A lone tryptophan, set on a strand among arginine-rich helices, marks the binding site on this GIY-YIG domain-containing protein from Chloroflexota.

Target sequence: MSACYCYLLECADGTYYTGWTTDPQRRARQHNAGRGARYTRTRLPVRLAYIEPQPDRATAMRRERQIKRLSHAQKQALCASFVNLSEE

Starting design, a helical minibinder of 90 residues: SEIAERLRDKMYELAIPLAILADNPSSTVEDKLAQIEKIEDFLAEIVPPSLAEEMISLLKAFAETGNSDFDDRFESLKDYVEEDLYEKYQ

The predicted pose of the binder on its target:
């Protein structure tokens, strides 16, 4: 059973796109190939800036909703915490 | 706004079963269309008929292709629906 993830992409204009997926690396490649969301296709390139594991699709979609409601500054804070964890 | 928040919440509640069907190898186009009908019933109660038609047409066209890209297309459609409704009903 594949894990589910919420993620943030940092777009070229400095804004963030929020999504969920079973494979964040594949999804980021799809976005950069122009096969992602309408929002990102006009703001390429994007980079995968935040990943958050979730136990199932329902929980991932609920968490995605919460993350979408965050301010730009709050999304930046999530991305900063992710970079610190990846330094381990 | 309260209306946009309520619409987002209800859309997620209806969208979750469709996403589950998309990943289930036993699900059919008919299963997906049945769930899409529930989304249509919801939209008919909440948004103008032309908006409901547009969104349902997008979902049906996607479900009928029946391929492994369904989650990615559904994610894109959810983004479209959420932003369009939010802008129109603010």
């Amino acid at each position: 059973m594949s894990a589910c993830y919420c993620y943030l992409l940092e777009c070229a204009d400095g804004t963030y796109y929020t999504g969920w997926t079973t494979d964040p690396q594949r999804r980021a490649r799809q976005h950069n190939a122009g096969r992602g969301a309408r929002y990102t296709r006009t703001r390429l390139p994007v980079r995968l800036a935040y990943i958050e594991p979730q136990p199932d699709r329902a929980t991932a979609m609920r968490r995605e909703r919460q993350i979408k409601r965050l301010s730009h500054a709050q999304k930046q804070a999530l991305c900063a915490s992710f970079v610190n964890l990846s330094e381990e | 706004s309260e209306i946009a928040e309520r619409l987002r919440d209800k859309m997620y509640e209806l969208a979750i079963p469709l996403a589950i069907l998309a990943d289930n190898p036993s699900s059919t186009v008919e299963d997906k269309l049945a769930q899409i009908e529930k989304i249509e019933d919801f939209l008919a109660e909440i948004v103008p008929p032309s908006l409901a038609e547009e969104m349902i047409s997008l979902l049906k066209a996607f479900a009928e292709t029946g391929n492994s890209d369904f989650d990615d297309r559904f994610e894109s459609l959810k983004d479209y629906v959420e932003e369009d409704l939010y802008e129109k009903y603010q």

All structures and binding effects here are computed predictions, not experimental findings. Each variant applies one or more swaps to the incumbent, the best design so far, and is compared with it. Swapped residues always belong to the binder.

## Variant 1: S76N

S76, on binder helix 4, only grazes target R27. According to the structural model, S76N increases binding, and it is carried forward. The longer amide hydrogen-bonds to target R27 and the R35 backbone and rests against G36, so added reach probably explains the gain.

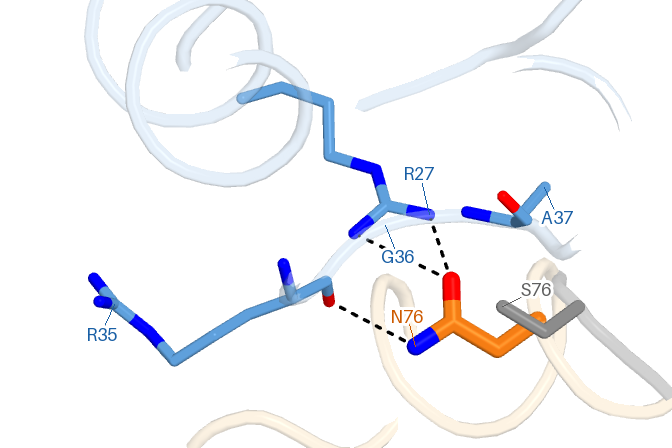
S76N beside target R27, R35 and G36, with the old side chain gray, the new one orange and target residues blue. Throughout, dashed lines are the polar contacts of just the one model drawn; the description keeps to bonds found in a majority of the models.

## Variant 2: R8I and E75I

R8, on helix 1, brushes target K68. E75, on helix 4, hydrogen-bonds to target Y7 and Y17 and pairs with R27, but lies near the like-charged E64. With both swaps, the target is predicted to be held far more tightly, and both are kept. I8 lies against target R65 and I75 against W20; this comparison cannot separate their effects.

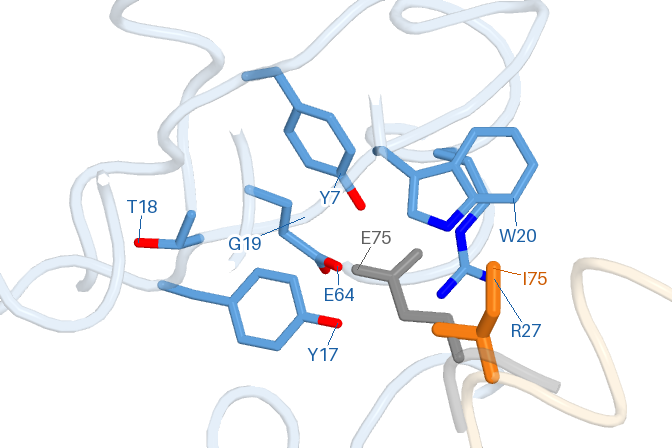
E75I among target Y7, Y17, W20, R27 and E64.

## Variant 3: I16M and A19Q

On helix 1, I16 contacts target M61 and R62, and A19 contacts R57. Together, the swaps are expected to lower affinity sharply, so the incumbent stands. M16 additionally reaches target A58, and Q19 reaches M61. These added contacts do not explain the loss.

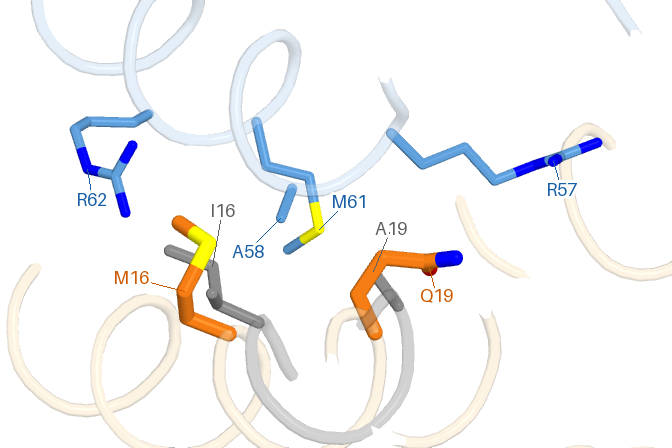
I16M and A19Q against target R57, A58, M61 and R62.

## Variant 4: Y12F

Y12, on helix 1, nestles against target M61 and R65 and hydrogen-bonds to E64 and K68. Compared with the incumbent, Y12F is predicted to reduce affinity greatly and is dropped. The ring keeps its packing but the hydrogen bonds vanish, suggesting that the hydroxyl is an important anchor.

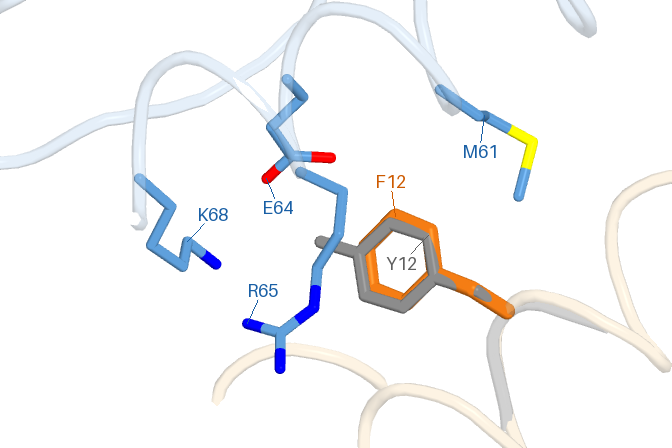
Y12F with target M61, E64, R65 and K68.

## Variant 5: D79A

D79, on helix 4, hydrogen-bonds to target Y17, touches A37 and forms a salt bridge with K68. In the model, D79A decreases binding and is discarded. Alanine only skims Y17 and A37, and the missing polar bonds are the likely cost.

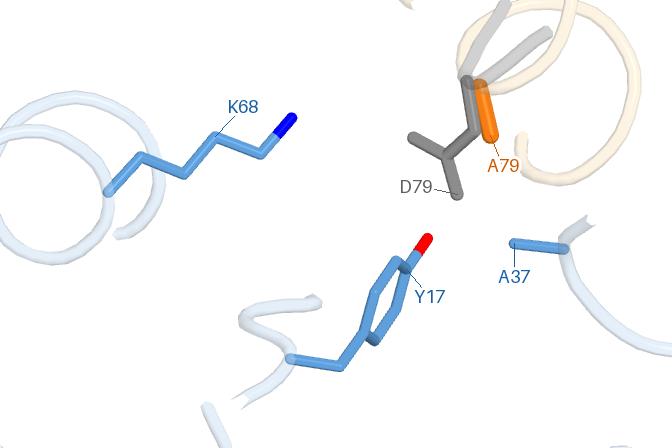
D79A near target Y17, A37 and K68.

## Variant 6: E5R

E5, on helix 1, holds target R65 through a salt bridge and a backbone hydrogen bond. Should E5R be adopted, the predicted hold on the target would weaken, so E5 stays. Arginine loses those bonds and approaches target R69, which probably repels it.

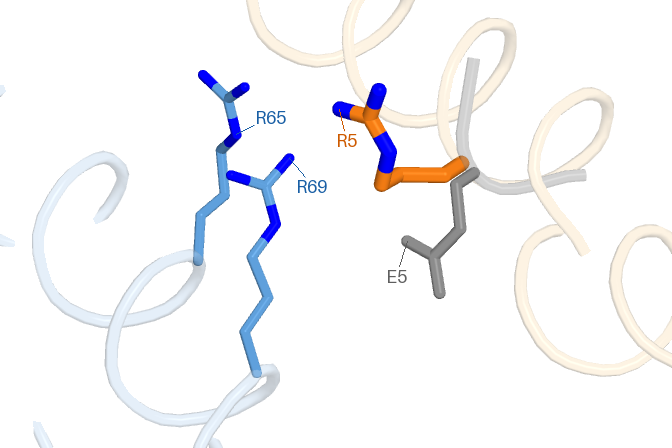
E5R beside target R65 and R69.

## Variant 7: I75E

I75 leans on target W20. Restoring glutamate is expected to raise affinity, and this variant becomes the incumbent. E75 keeps the W20 contact and adds a hydrogen bond to it, while binder K78 regains a salt bridge with target E64. These gains plausibly outweigh repulsion from E64. By inference, R8I drove the improvement in variant 2.

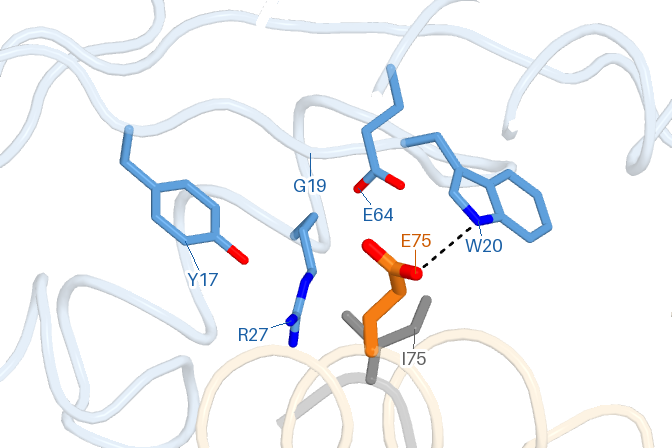
I75E among target Y17, W20, R27 and E64.

## Variant 8: E75K and E83D

E75 hydrogen-bonds to target W20, and E83, further along helix 4, forms a salt bridge with R38. The pair is predicted to reduce affinity and is set aside. K75 still contacts W20, bonding to its backbone, while the shorter D83 scarcely reaches R38. Binder D71 and D72 also lose contacts with target W20 and T21, respectively. Either swap could be responsible.

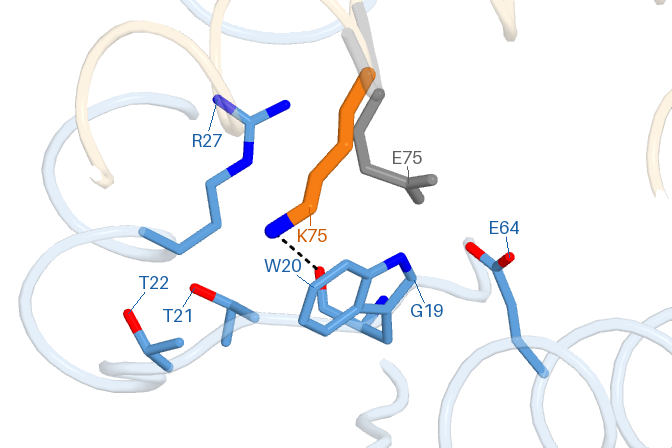
E75K near target W20, T21, R27 and E64.

## Variant 9: D23N

D23, on helix 1, forms a salt bridge with target R57 and hydrogen-bonds to its backbone. The model indicates that D23N decreases binding, so aspartate remains. Similar in size, asparagine still hydrogen-bonds to R57, which points to the lost salt bridge as the cause.

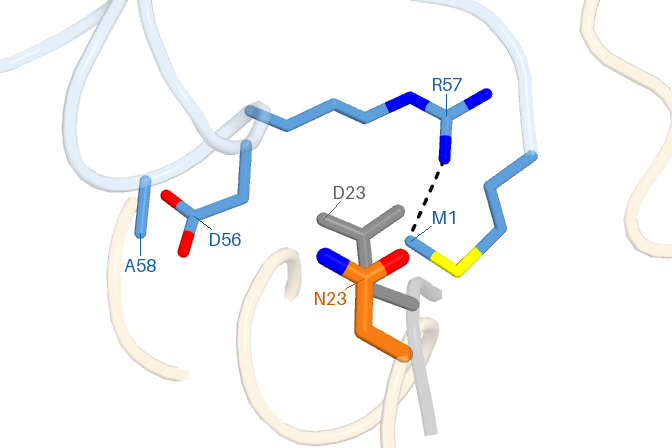
D23N beside target M1, D56, R57 and A58.

## Variant 10: Y80N

Y80, on helix 4, rests against target R38 and hydrogen-bonds to it. With Y80N, the target is expected to be held more tightly, and the swap joins the incumbent. N80 engages R38 through hydrogen bonds involving the backbone, and binder D72 gains a salt bridge with target R27. The smaller residue may let the helix settle better.

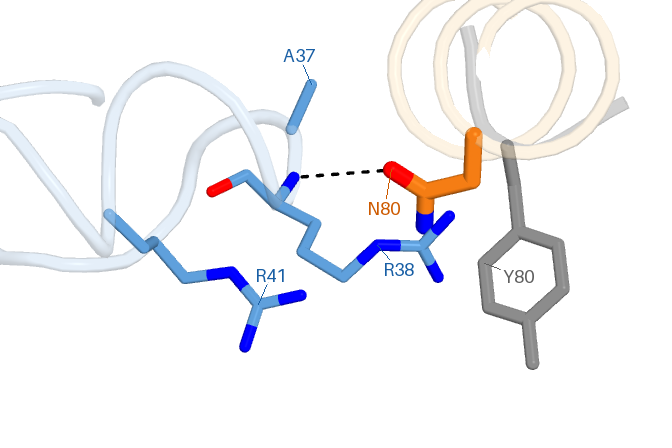
Y80N with target A37, R38 and R41.

## Variant 11: D23H

Besides pairing with target R57, D23 now touches M1 and sits near the like-charged D56. D23H is expected to lower affinity and is not kept. Histidine hydrogen-bonds to R57, but the salt bridge goes, as does packing on R57 by binder A19 and F62; these losses probably matter.

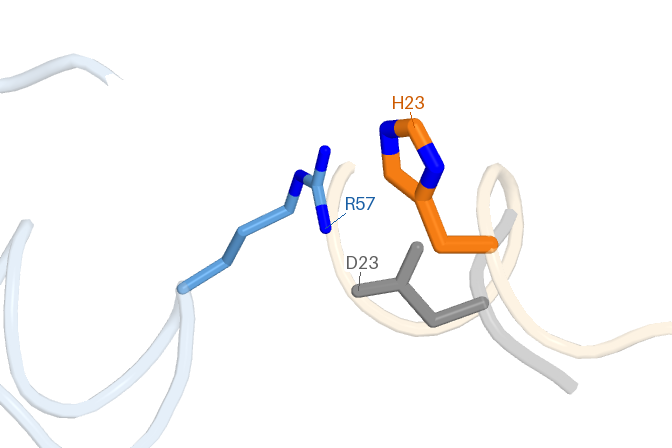
D23H at target R57, with the old binder laid onto the new pose.

## Variant 12: D23K

This swap reverses the charge of D23, which pairs with target R57 beside D56. D23K is predicted to roughly preserve affinity, and the incumbent stays. Lysine forms a salt bridge with D56 instead, apparently compensating for the one surrendered.

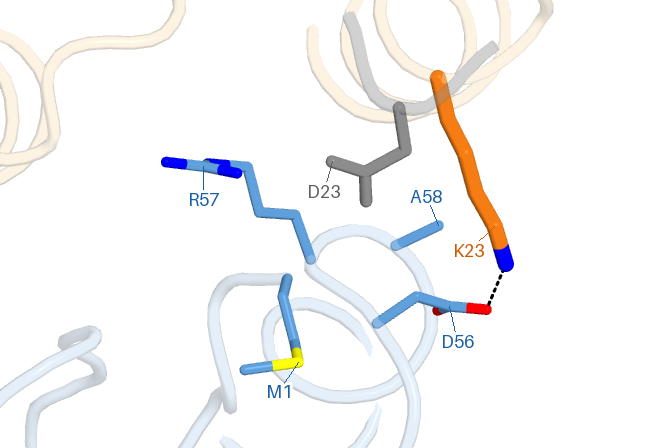
D23K beside target D56 and R57.

## Variant 13: F62Y

F62, on helix 3, lies against target R57. According to the model, F62Y leaves binding about the same and is not adopted. Tyrosine makes the same contact, and its hydroxyl seems to find no partner.

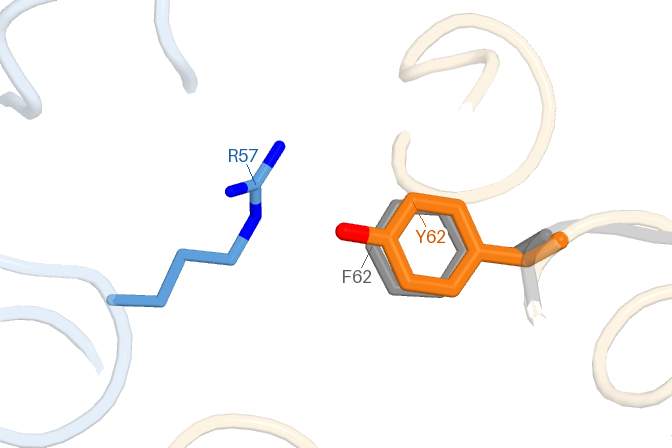
F62Y against target R57.

## Variant 14: I16V

I16 fits against target A58, M61 and R62. Should I16V be adopted, the modelled hold would be about equally tight; isoleucine is retained. Valine keeps M61 and R62, suggesting that this position need not reach A58, which binder A19 now touches.

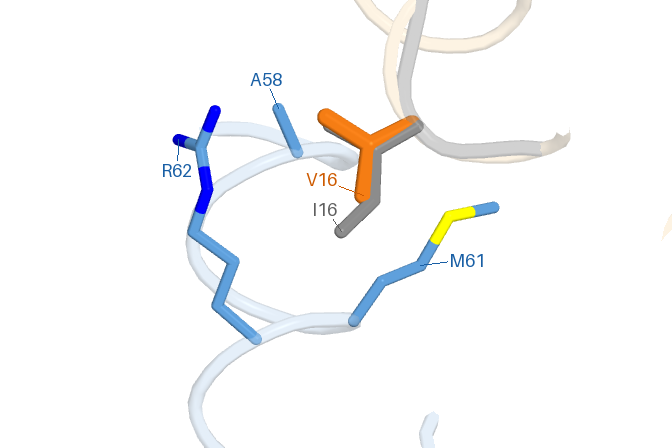
I16V with target A58, M61 and R62.

## Variant 15: S68D

S68, on helix 4, hydrogen-bonds to target T22. S68D is expected to leave affinity essentially intact and is not carried forward. Aspartate keeps that bond and adds a salt bridge with target R57, perhaps offset by the cost of stripping water from the charges.

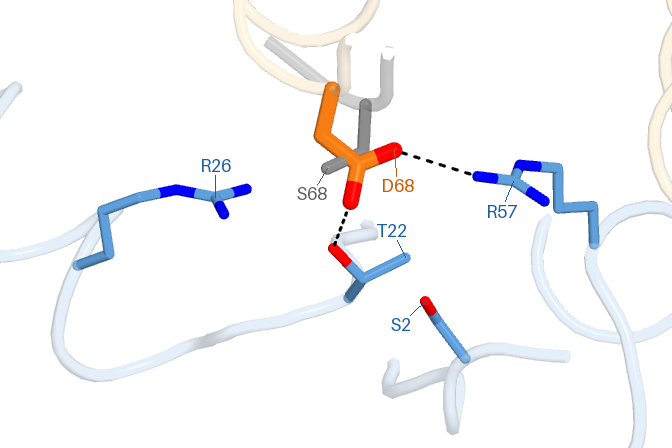
S68D near target T22 and R57.

## Variant 16: D23A

This swap removes the carboxylate with which D23 grips target R57. Compared with the incumbent, D23A is predicted to reduce affinity and is dropped. Alanine makes no lasting target contact, consistent with this position needing a salt bridge.

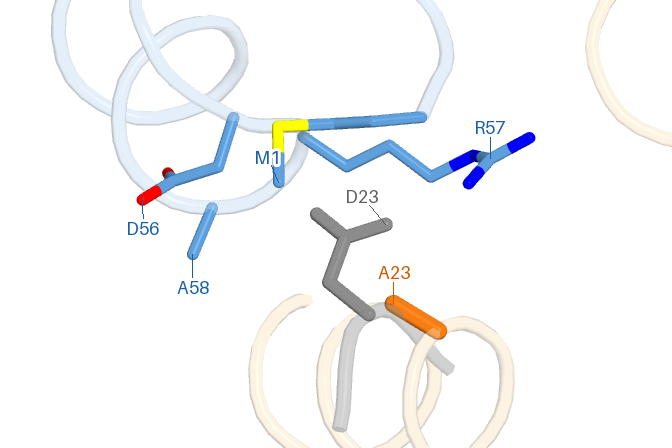
D23A near target M1, D56 and R57.

## Variant 17: A15V

A15, on helix 1, makes only glancing contact with target M61. In the model, A15V leaves binding largely unaffected, so alanine stays. Valine meets M61 more fully, but the extra packing appears to add little.

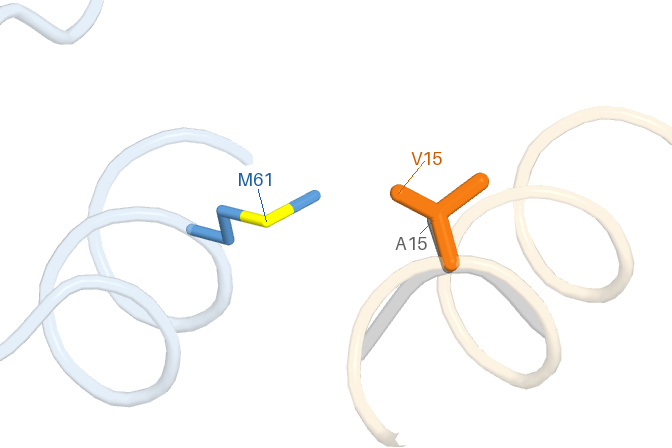
A15V beside target M61.

## Variant 18: A19K

A19 rests against target R57. With A19K, the target is predicted to be held about as tightly, and the incumbent is unchanged. Lysine also reaches target M61, a gain possibly cancelled as binder E75 and K78 lose their bonds to target W20 and E64, respectively.

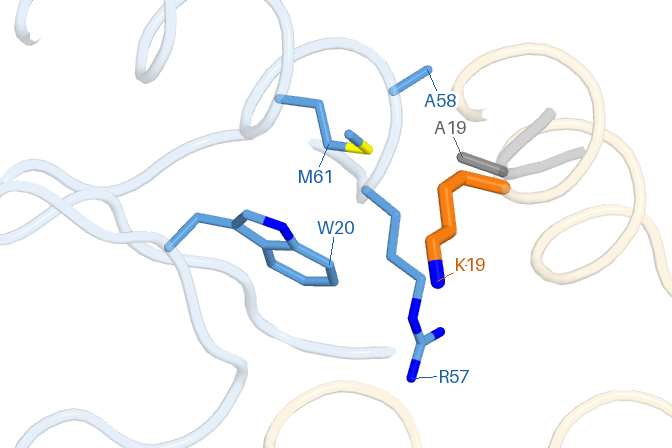
A19K with target W20, R57 and M61.

## Variant 19: S68T

The hydroxyl of S68 bonds to target T22. S68T is expected to leave affinity much as it is, and serine remains. Threonine only brushes target T22 and R57, so the hydrogen bond seems dispensable.

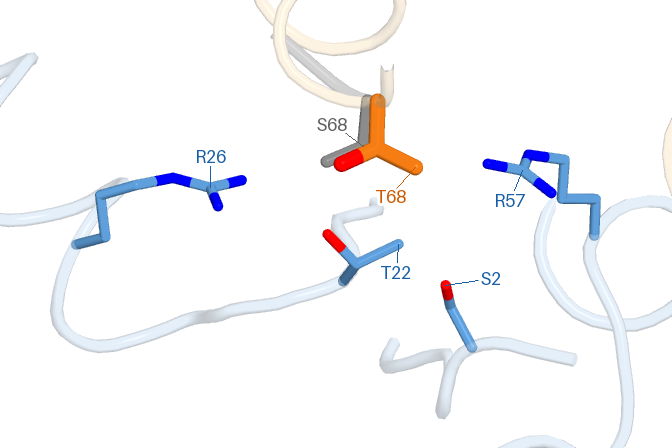
S68T near target T22 and R57.

## What the predictions favor

The best design overall is variant 10, which differs from the start by R8I, S76N and Y80N. It is predicted to bind far better than the start, and its interface is modelled with confidence.

Final sequence: SEIAERLIDKMYELAIPLAILADNPSSTVEDKLAQIEKIEDFLAEIVPPSLAEEMISLLKAFAETGNSDFDDRFENLKDNVEEDLYEKYQ

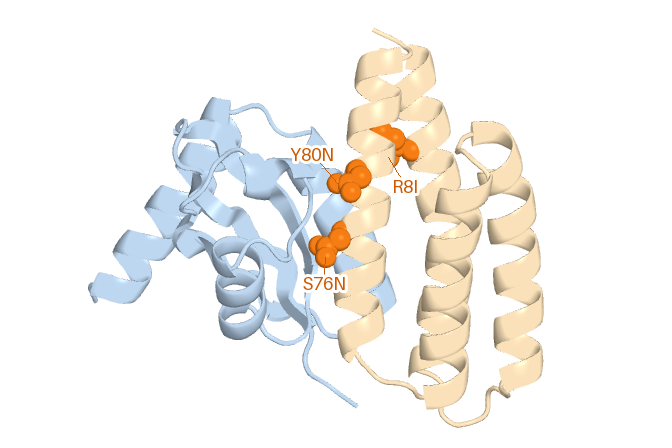
The final complex, with the target pale blue, the binder pale orange and side chains that differ from the start as orange spheres.

The predictions favor a largely acidic binder face against this basic site. On helix 1, they favor tyrosine at 12, bonding to target E64 and K68, along with glutamate at 5 and, by inference, isoleucine at 8, both against target R65. Position 23 does best with a charged side chain: aspartate for target R57 or lysine for D56. Isoleucine or valine suits position 16.

On helix 4, they favor asparagines at 76 and 80, bonding to the target backbone from R35 to R38, glutamate at 75 against target W20, and aspartate at 79 for target Y17 and K68.

The changes to avoid are removing the Y12 hydroxyl or the D79 carboxylate, neutralizing position 23 and placing arginine at 5, as well as the pairs I16M with A19Q and E75K with E83D. Positions 15, 19, 62 and 68 tolerate the single swaps tried, but extra contacts there bring no clear predicted gain.